The target is a bacterial protein-tyrosine-phosphatase.

Target sequence: MQRTFFFELLKLGKIPVIVHPERNTFFAKDPNRLLPYLEMGCLTQLTAPSYLGRFGKEIQKTAKKMVKYNLVQMIASDAHGVERRSFCLKECYEQIAKDFNNEKVEQMKQVAKDLINGEQIHYPTYQAIKKKKFGLF

Starting binder sequence: MEKEEEFAQKMMKELQKLPKDDDDPEEWLDAIASLADRVPIEDDDLMPVVIRDPDGGFEIEVYRV

Computed backbone of the complex, before any changes:
Amino acid sequence: MQRTFFFELLKLGKIPVIVHPERNTFFAKDPNRLLPYLEMGCLTQLTAPSYLGRFGKEIQKTAKKMVKYNLVQMIASDAHGVERRSFCLKECYEQIAKDFNNEKVEQMKQVAKDLINGEQIHYPTYQAIKKKKFGLF
Amino acid sequence: MEKEEEFAQKMMKELQKLPKDDDDPEEWLDAIASLADRVPIEDDDLMPVVIRDPDGGFEIEVYRV
Repeated sequence: MQRTFFFELLKLGKIPVIVHPERNTFFAKDPNRLLPYLEMGCLTQLTAPSYLGRFGKEIQKTAKKMVKYNLVQMIASDAHGVERRSFCLKECYEQIAKDFNNEKVEQMKQVAKDLINGEQIHYPTYQAIKKKKFGLF
Repeated sequence: MEKEEEFAQKMMKELQKLPKDDDDPEEWLDAIASLADRVPIEDDDLMPVVIRDPDGGFEIEVYRV
């Protein structure tokens, strides 16, 4: 189980960041599988093209859901070169602000700054994605 | 050698080529994360992970989930 290994990394003062979970079948099929990693202190990072629909609507739907429930704390551009990365990040942040609010964008930027600067990371409150309850019968 | 270890070694070689840029740390973090994004999408069992070390350095590892 990878979770035991990540816990050992965290005990050494290392912070694992899981990259593009929206493109990994294990997490995409059930994004709530990210919760144990977040609870132990890991971070997760979304790829901006996924959110913007470049990899198709199914991946985009997953990316938007992960952003909605704060299951991803940062974004990356997946682009070469400083100019292209800055443009792609700006476009994604603008779309997230439109879909949700500016505060969510500022929280994502703050997590990235905290990580780089070695500061204590202030996680936005993450939530499990709600599942239907068939047991109400 | 495992396939995920091959990818991690390749990405670490690329990471060593990135200039440390204390003037623009957000750009530097994005460049590191973009290297991890190069793990082939067709092998969707792979889980790239960027690891921040306690001294401020970064590593890239690839695991299979």

All structures and changes in binding described here were computed, not measured.

## Variant 1: D44P and L46A

As a result of the binder replacements D44P and L46A, much of the predicted affinity was lost. In a binder loop, D44 had hydrogen-bonded to target T25 and, through its backbone, to target N24. L46, in the first strand, had also made a backbone hydrogen bond to N24. The variant could not be placed reliably on the target, so its contacts were unknown and neither replacement could be singled out. The starting design remained the parent sequence.

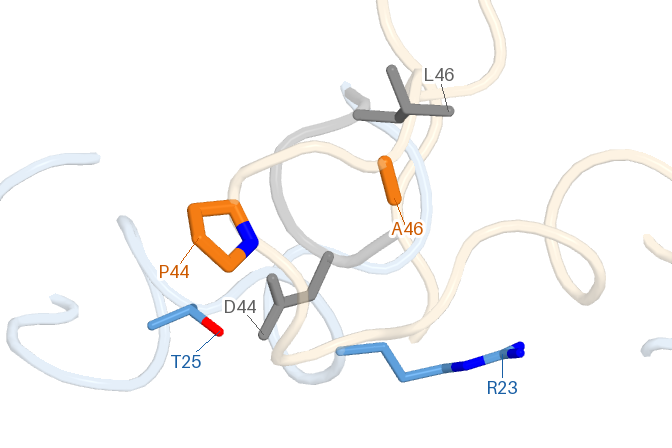
D44P and L46A near target R23 and T25, with the variant laid onto the earlier pose, old side chains in gray, new ones in orange and target residues in blue. These views use one predicted model apiece and draw its polar contacts as dashes; the description keeps to bonds found in a majority of the models.

## Variant 2: R52L and D53Y

Carrying R52L and D53Y in its first strand, the binder formed a weaker predicted interaction than the parent sequence did. L52 kept the backbone pairing with target I15 and lay against V17 and L115, but lacked arginine's hydrogen bond to the L115 backbone. Y53 rested against target K14, where aspartate had formed a salt bridge. Trading these polar interactions for nonpolar contact may have been the cost, and both replacements were dropped.

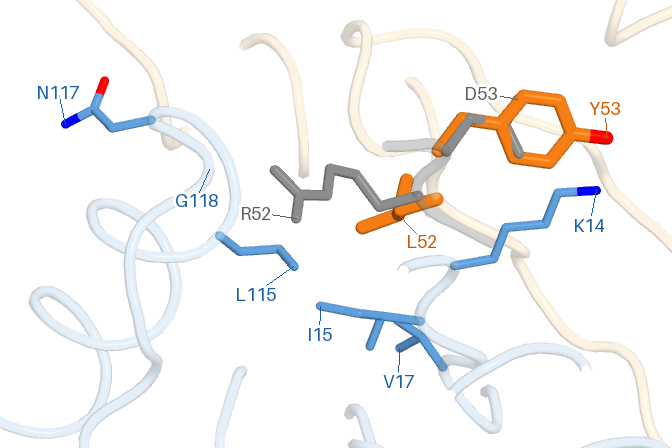
R52L and D53Y beside target K14, I15, V17 and L115.

## Variant 3: L46F

Following L46F, the binder was predicted to bind about as strongly as before. Phenylalanine preserved the hydrogen bond to target N24, which uses the binder's backbone, and added no contact of its own. Binder D30 lost its salt bridge to target R85 at no evident cost. Leucine was retained.

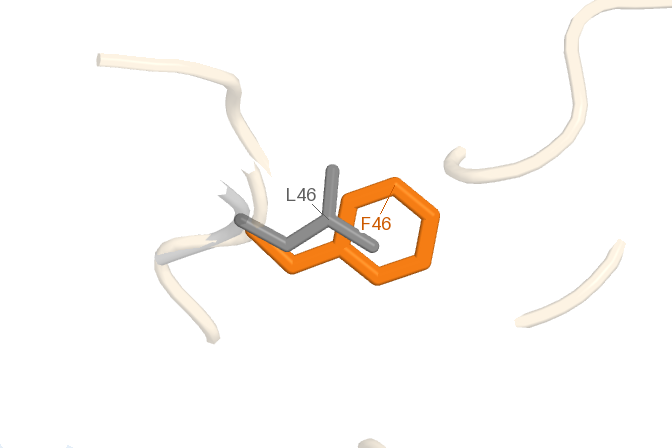
L46F, with no target residue near enough to be drawn.

## Variant 4: E27W

When binding was assessed for E27W, the variant was predicted to bind less strongly than the parent sequence. E27, in the binder's second helix, had formed a salt bridge with target R85, whereas tryptophan found no stable partner. Along that helix, L29, D30 and A36 lost contact with target I116, L89 and V19, respectively. The bulky ring may therefore have disturbed how the helix sat, and it was not kept.

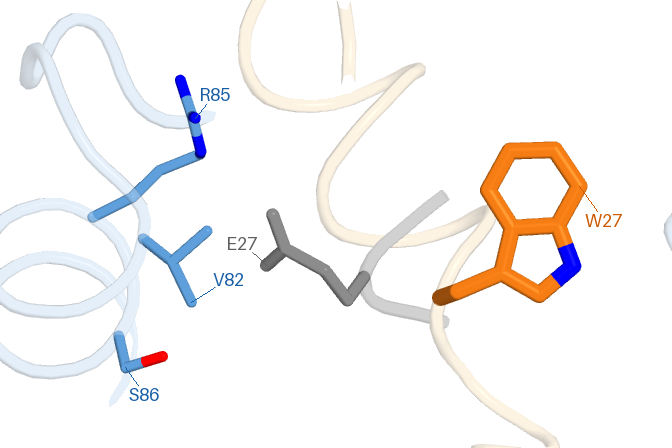
E27W near target V82, R85 and S86.

## Variant 5: D30E and E59L

The binder bearing D30E and E59L engaged the target far less tightly in the prediction than the parent sequence did. From the second helix, D30 had hydrogen-bonded to the side chain and backbone of target S77 and paired with R85. E59, in the second strand, had formed a salt bridge with target K14.

No dependable model of the complex emerged. A longer acid might not fit at position 30, and leucine cannot form a salt bridge, but these possibilities were not separated. Neither replacement was carried forward.

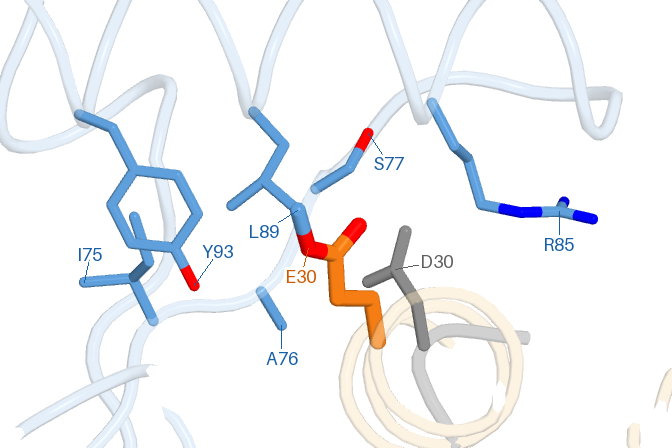
D30E among target A76, S77, R85 and L89.

## Variant 6: P25E and A33L

With P25E and A33L in the second helix, the binder gained predicted affinity. E25 lay against target I116, as proline had. A33 had only grazed target V19, Q45 and A76, while the longer leucine settled against Q45 and A76. Filling that space plausibly helped, although an effect of P25E could not be excluded.

The gain came even though binder E26 lost its hydrogen bond to target Y93 and D30 lost its salt bridge to R85. This variant became the parent sequence.

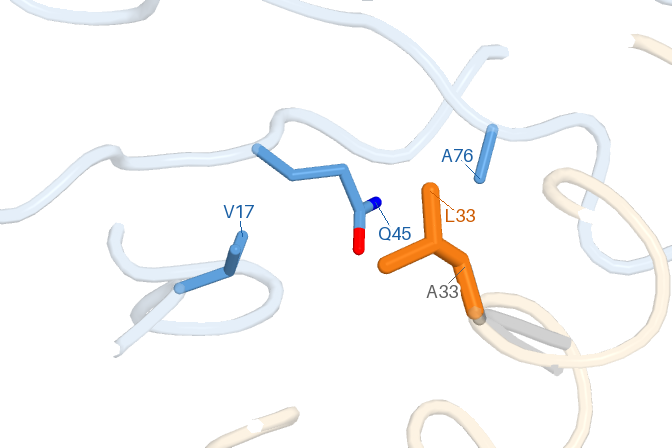
A33L beside target V17, Q45 and A76.

## Variant 7: E27L and R52Y

Carrying E27L and R52Y, the binder formed a much weaker predicted interaction than the parent sequence did. L27 touched target R85 and S86 but could not form glutamate's salt bridge. Y52 still paired with target I15 and rested on L115, yet lacked arginine's hydrogen bonds to the L115 and I116 backbone. The neighboring salt bridge from binder D53 to target K14 also disappeared.

Arginine's long, hydrogen-donating side chain may suit those backbone carbonyls especially well, though its loss was not tested alone. Both replacements were discarded.

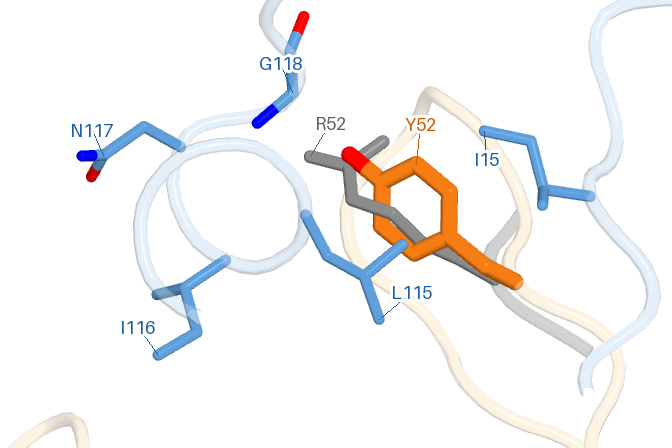
R52Y beside target I15, L115 and I116.

## Variant 8: V65N

Following V65N, predicted binding was about as strong as before. The binder's C-terminal valine had leaned on target F26, while asparagine only brushed Q2, N24 and F26. That small hydrophobic contact therefore seemed to contribute little. The parent sequence was unchanged.

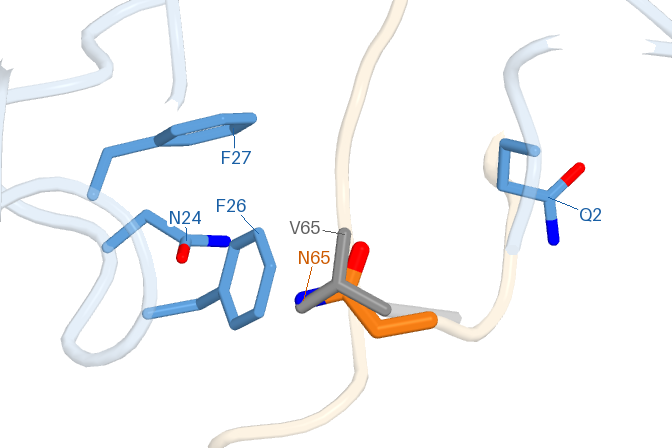
V65N near target Q2, N24, F26 and F27.

## Variant 9: L46F

L46F was assessed again, now alongside E25 and L33, and the variant was predicted to bind about as strongly as the parent sequence. The backbone hydrogen bond to target N24 persisted, and no other contact changed. Either large hydrophobic side chain apparently served here, and leucine stayed.

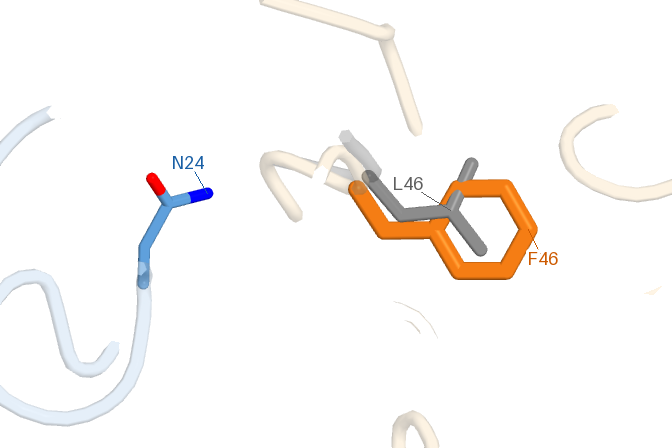
L46F near target N24.

## Variant 10: E27G

The binder bearing E27G was predicted to engage the target about as tightly as the parent sequence. Glycine gave up both the contact with target V82 and the salt bridge with R85, so that bridge appeared dispensable. This suggested that the earlier setback with tryptophan arose from the incoming bulk more than from the missing charge. Glutamate was kept.

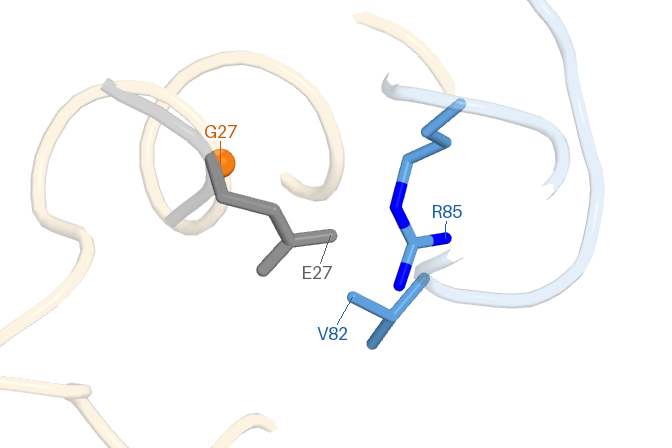
E27G near target V82 and R85.

## Variant 11: D37Q

As a result of D37Q in the second helix, predicted affinity rose. D37 had hydrogen-bonded to target T47, but sat close to target D78, another negative charge. Glutamine kept the T47 bond and the contact with H20, reached V19, and added hydrogen bonds to Q45 and the backbone of S77.

Its neutral amide can both donate and accept hydrogen bonds, so it probably relieved the repulsion while better satisfying this polar site. The variant became the new parent sequence.

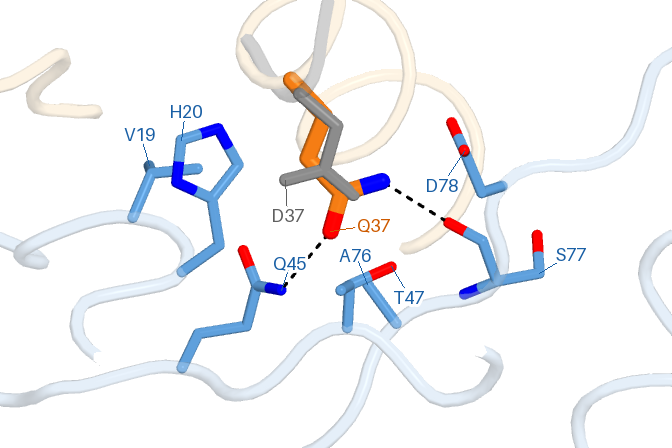
D37Q among target V19, H20, Q45, T47, S77 and D78.

## Variant 12: S34T and Q37M

Carrying S34T and Q37M, the binder formed a far weaker predicted interaction than the parent sequence did. S34, in the second helix, had hydrogen-bonded to the side chain and backbone of target S77, whereas threonine merely skimmed S77 and A79. M37 touched target A76 and made none of glutamine's hydrogen bonds. Losing polar anchors on successive helical turns may have unseated the helix. Neither replacement was kept.

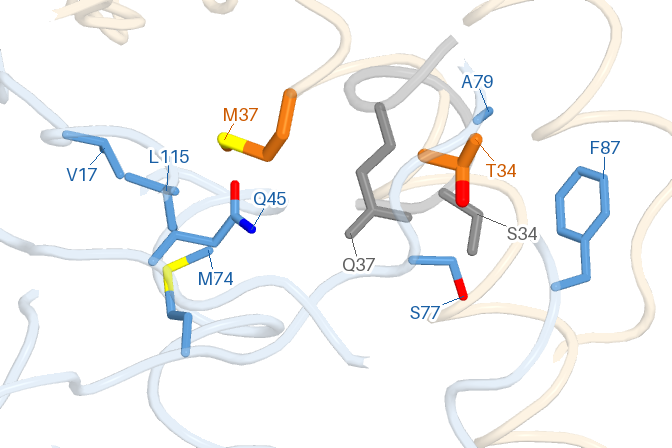
Q37M and S34T near target Q45, M74, S77 and A79, with the old binder laid onto the new pose.

## Variant 13: Q37M and R52H

Following Q37M and R52H, the binder was predicted to bind more weakly. Methionine nestled among target V19, H20, T47, A76 and D78, but without glutamine's hydrogen bonds. H52 preserved the pairing with target I15 and the hydrogen bond to the L115 backbone, losing the one to I116. Either change could have contributed, and the parent sequence stood.

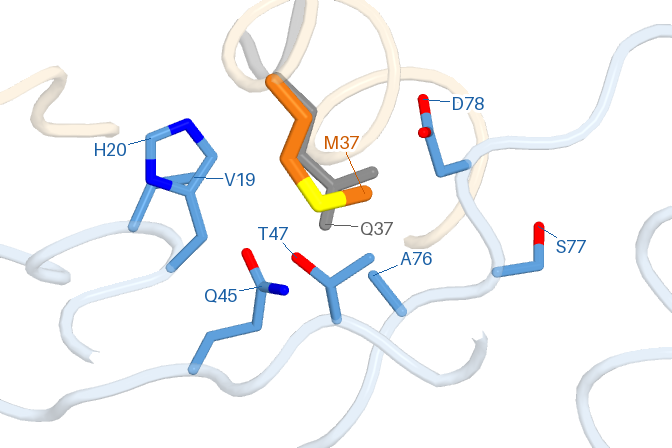
Q37M among target V19, H20, T47, A76 and D78.

## Variant 14: K20V

Assessed for binding, the K20V variant was predicted to hold the target less strongly than the parent sequence. Neither lysine nor valine made lasting contact with the target from this binder loop. Binder M47 lost contact with target Y37, but the contacts offered no clear explanation. Lysine was retained.

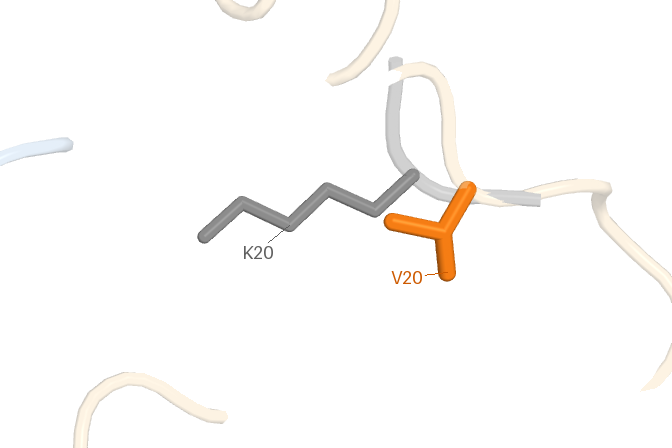
K20V, with no target residue close enough to be shown.

## Variant 15: V50Y and I51E

The binder bearing V50Y and I51E was predicted to engage the target much less tightly than the parent sequence. Both positions lay in the first strand. Y50 kept valine's backbone pairing with target V17 and contact with V19, while adding contact with L115 and a hydrogen bond to Q45. I51 had rested against target K14, but E51 lay against the nonpolar L9 and P16.

The second helix also rearranged its contacts, with binder E25 moving from target I116 to K113. Crowding by tyrosine or a charge in nonpolar surroundings could have outweighed the added contacts. Both replacements were dropped.

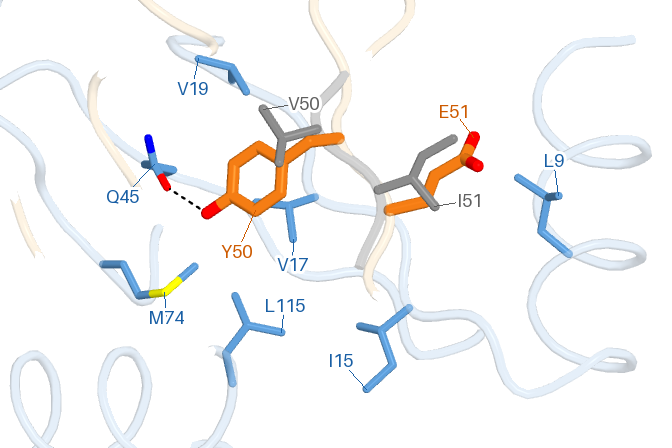
V50Y and I51E among target L9, V17, V19, Q45 and L115.

## Variant 16: Q37M

As a result of Q37M alone, predicted affinity fell. Methionine again fitted among target V19, H20, T47, A76 and D78, without the hydrogen bonds to Q45, T47 and S77. Similar size and neutrality were apparently not enough to replace the amide, so glutamine stayed.

This loss resembled that of Q37M with R52H, leaving no clear cost attributable to histidine. The larger loss with S34T suggested an extra penalty from threonine, at least in that combination.

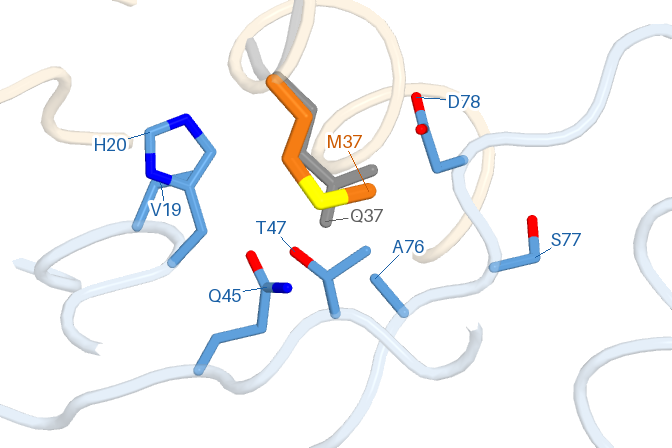
Q37M beside target V19, H20, Q45, T47, S77 and D78.

## Variant 17: D44P

Carrying D44P, the binder formed a predicted interaction that roughly matched that of the parent sequence. Here D44 only rested against target T25, and proline came faintly into contact with N24, T25 and F26. This tolerance cast suspicion on L46A, or the combination, in the first variant. However, D44 had still made hydrogen bonds in that earlier parent sequence, so the comparison was imperfect. Proline was not adopted.

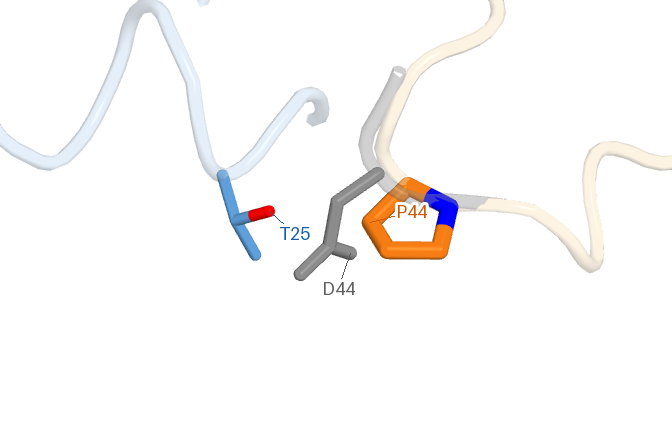
D44P near target T25.

## The resulting design

The best design was variant 11, which carried P25E, A33L and D37Q and was predicted to bind far more strongly than the starting binder, with a confidently modelled interface.

Final binder sequence: MEKEEEFAQKMMKELQKLPKDDDDEEEWLDAILSLAQRVPIEDDDLMPVVIRDPDGGFEIEVYRV

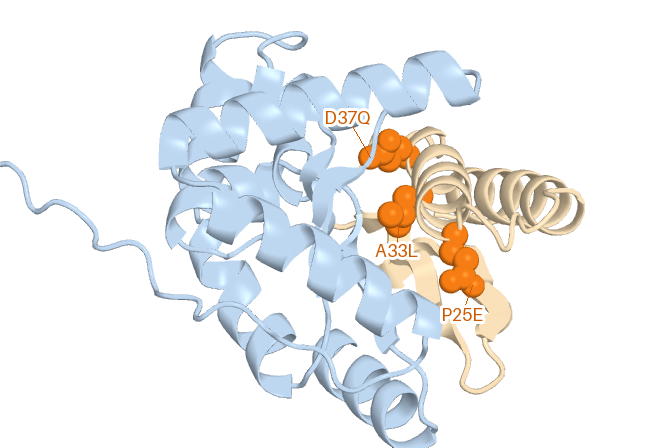
The whole final complex, with the target in pale blue, the binder in pale orange and side chains that differ from the start as orange spheres.

The predictions favored a binder that laid a strand along the target's strand and set a helix beside it. Binder P48, V50 and R52 paired through their backbones with target V19, V17 and I15, while M47 and Y63 covered the aromatic patch around target F6. Favored designs kept compact hydrophobic residues at 50 and 51, arginine at 52 reaching the target's L115 and I116 backbone, and acids at 53 and 59 facing target K14. Those preferences came only from paired replacements.

On the helix, the clearest preference was for glutamine at 37, a neutral hydrogen-bonding side chain that did better than aspartate or methionine between target Q45, T47 and S77. The predictions also favored leucine at 33 against target Q45 and A76, tested only together with E25. Short polar D30 and S34 held target S77, and L29 supplied hydrophobic contact with A112, L115 and I116.

Binder positions 44 and 65 tolerated the single replacements tried, 46 accepted either leucine or phenylalanine, and 27 did not need its salt bridge. The predictions argued against tryptophan at 27, valine at 20, an acid at 37 beside target D78, the combination of tyrosine at 50 with glutamate at 51, and giving up the hydrogen bonds around target S77 for nonpolar contact.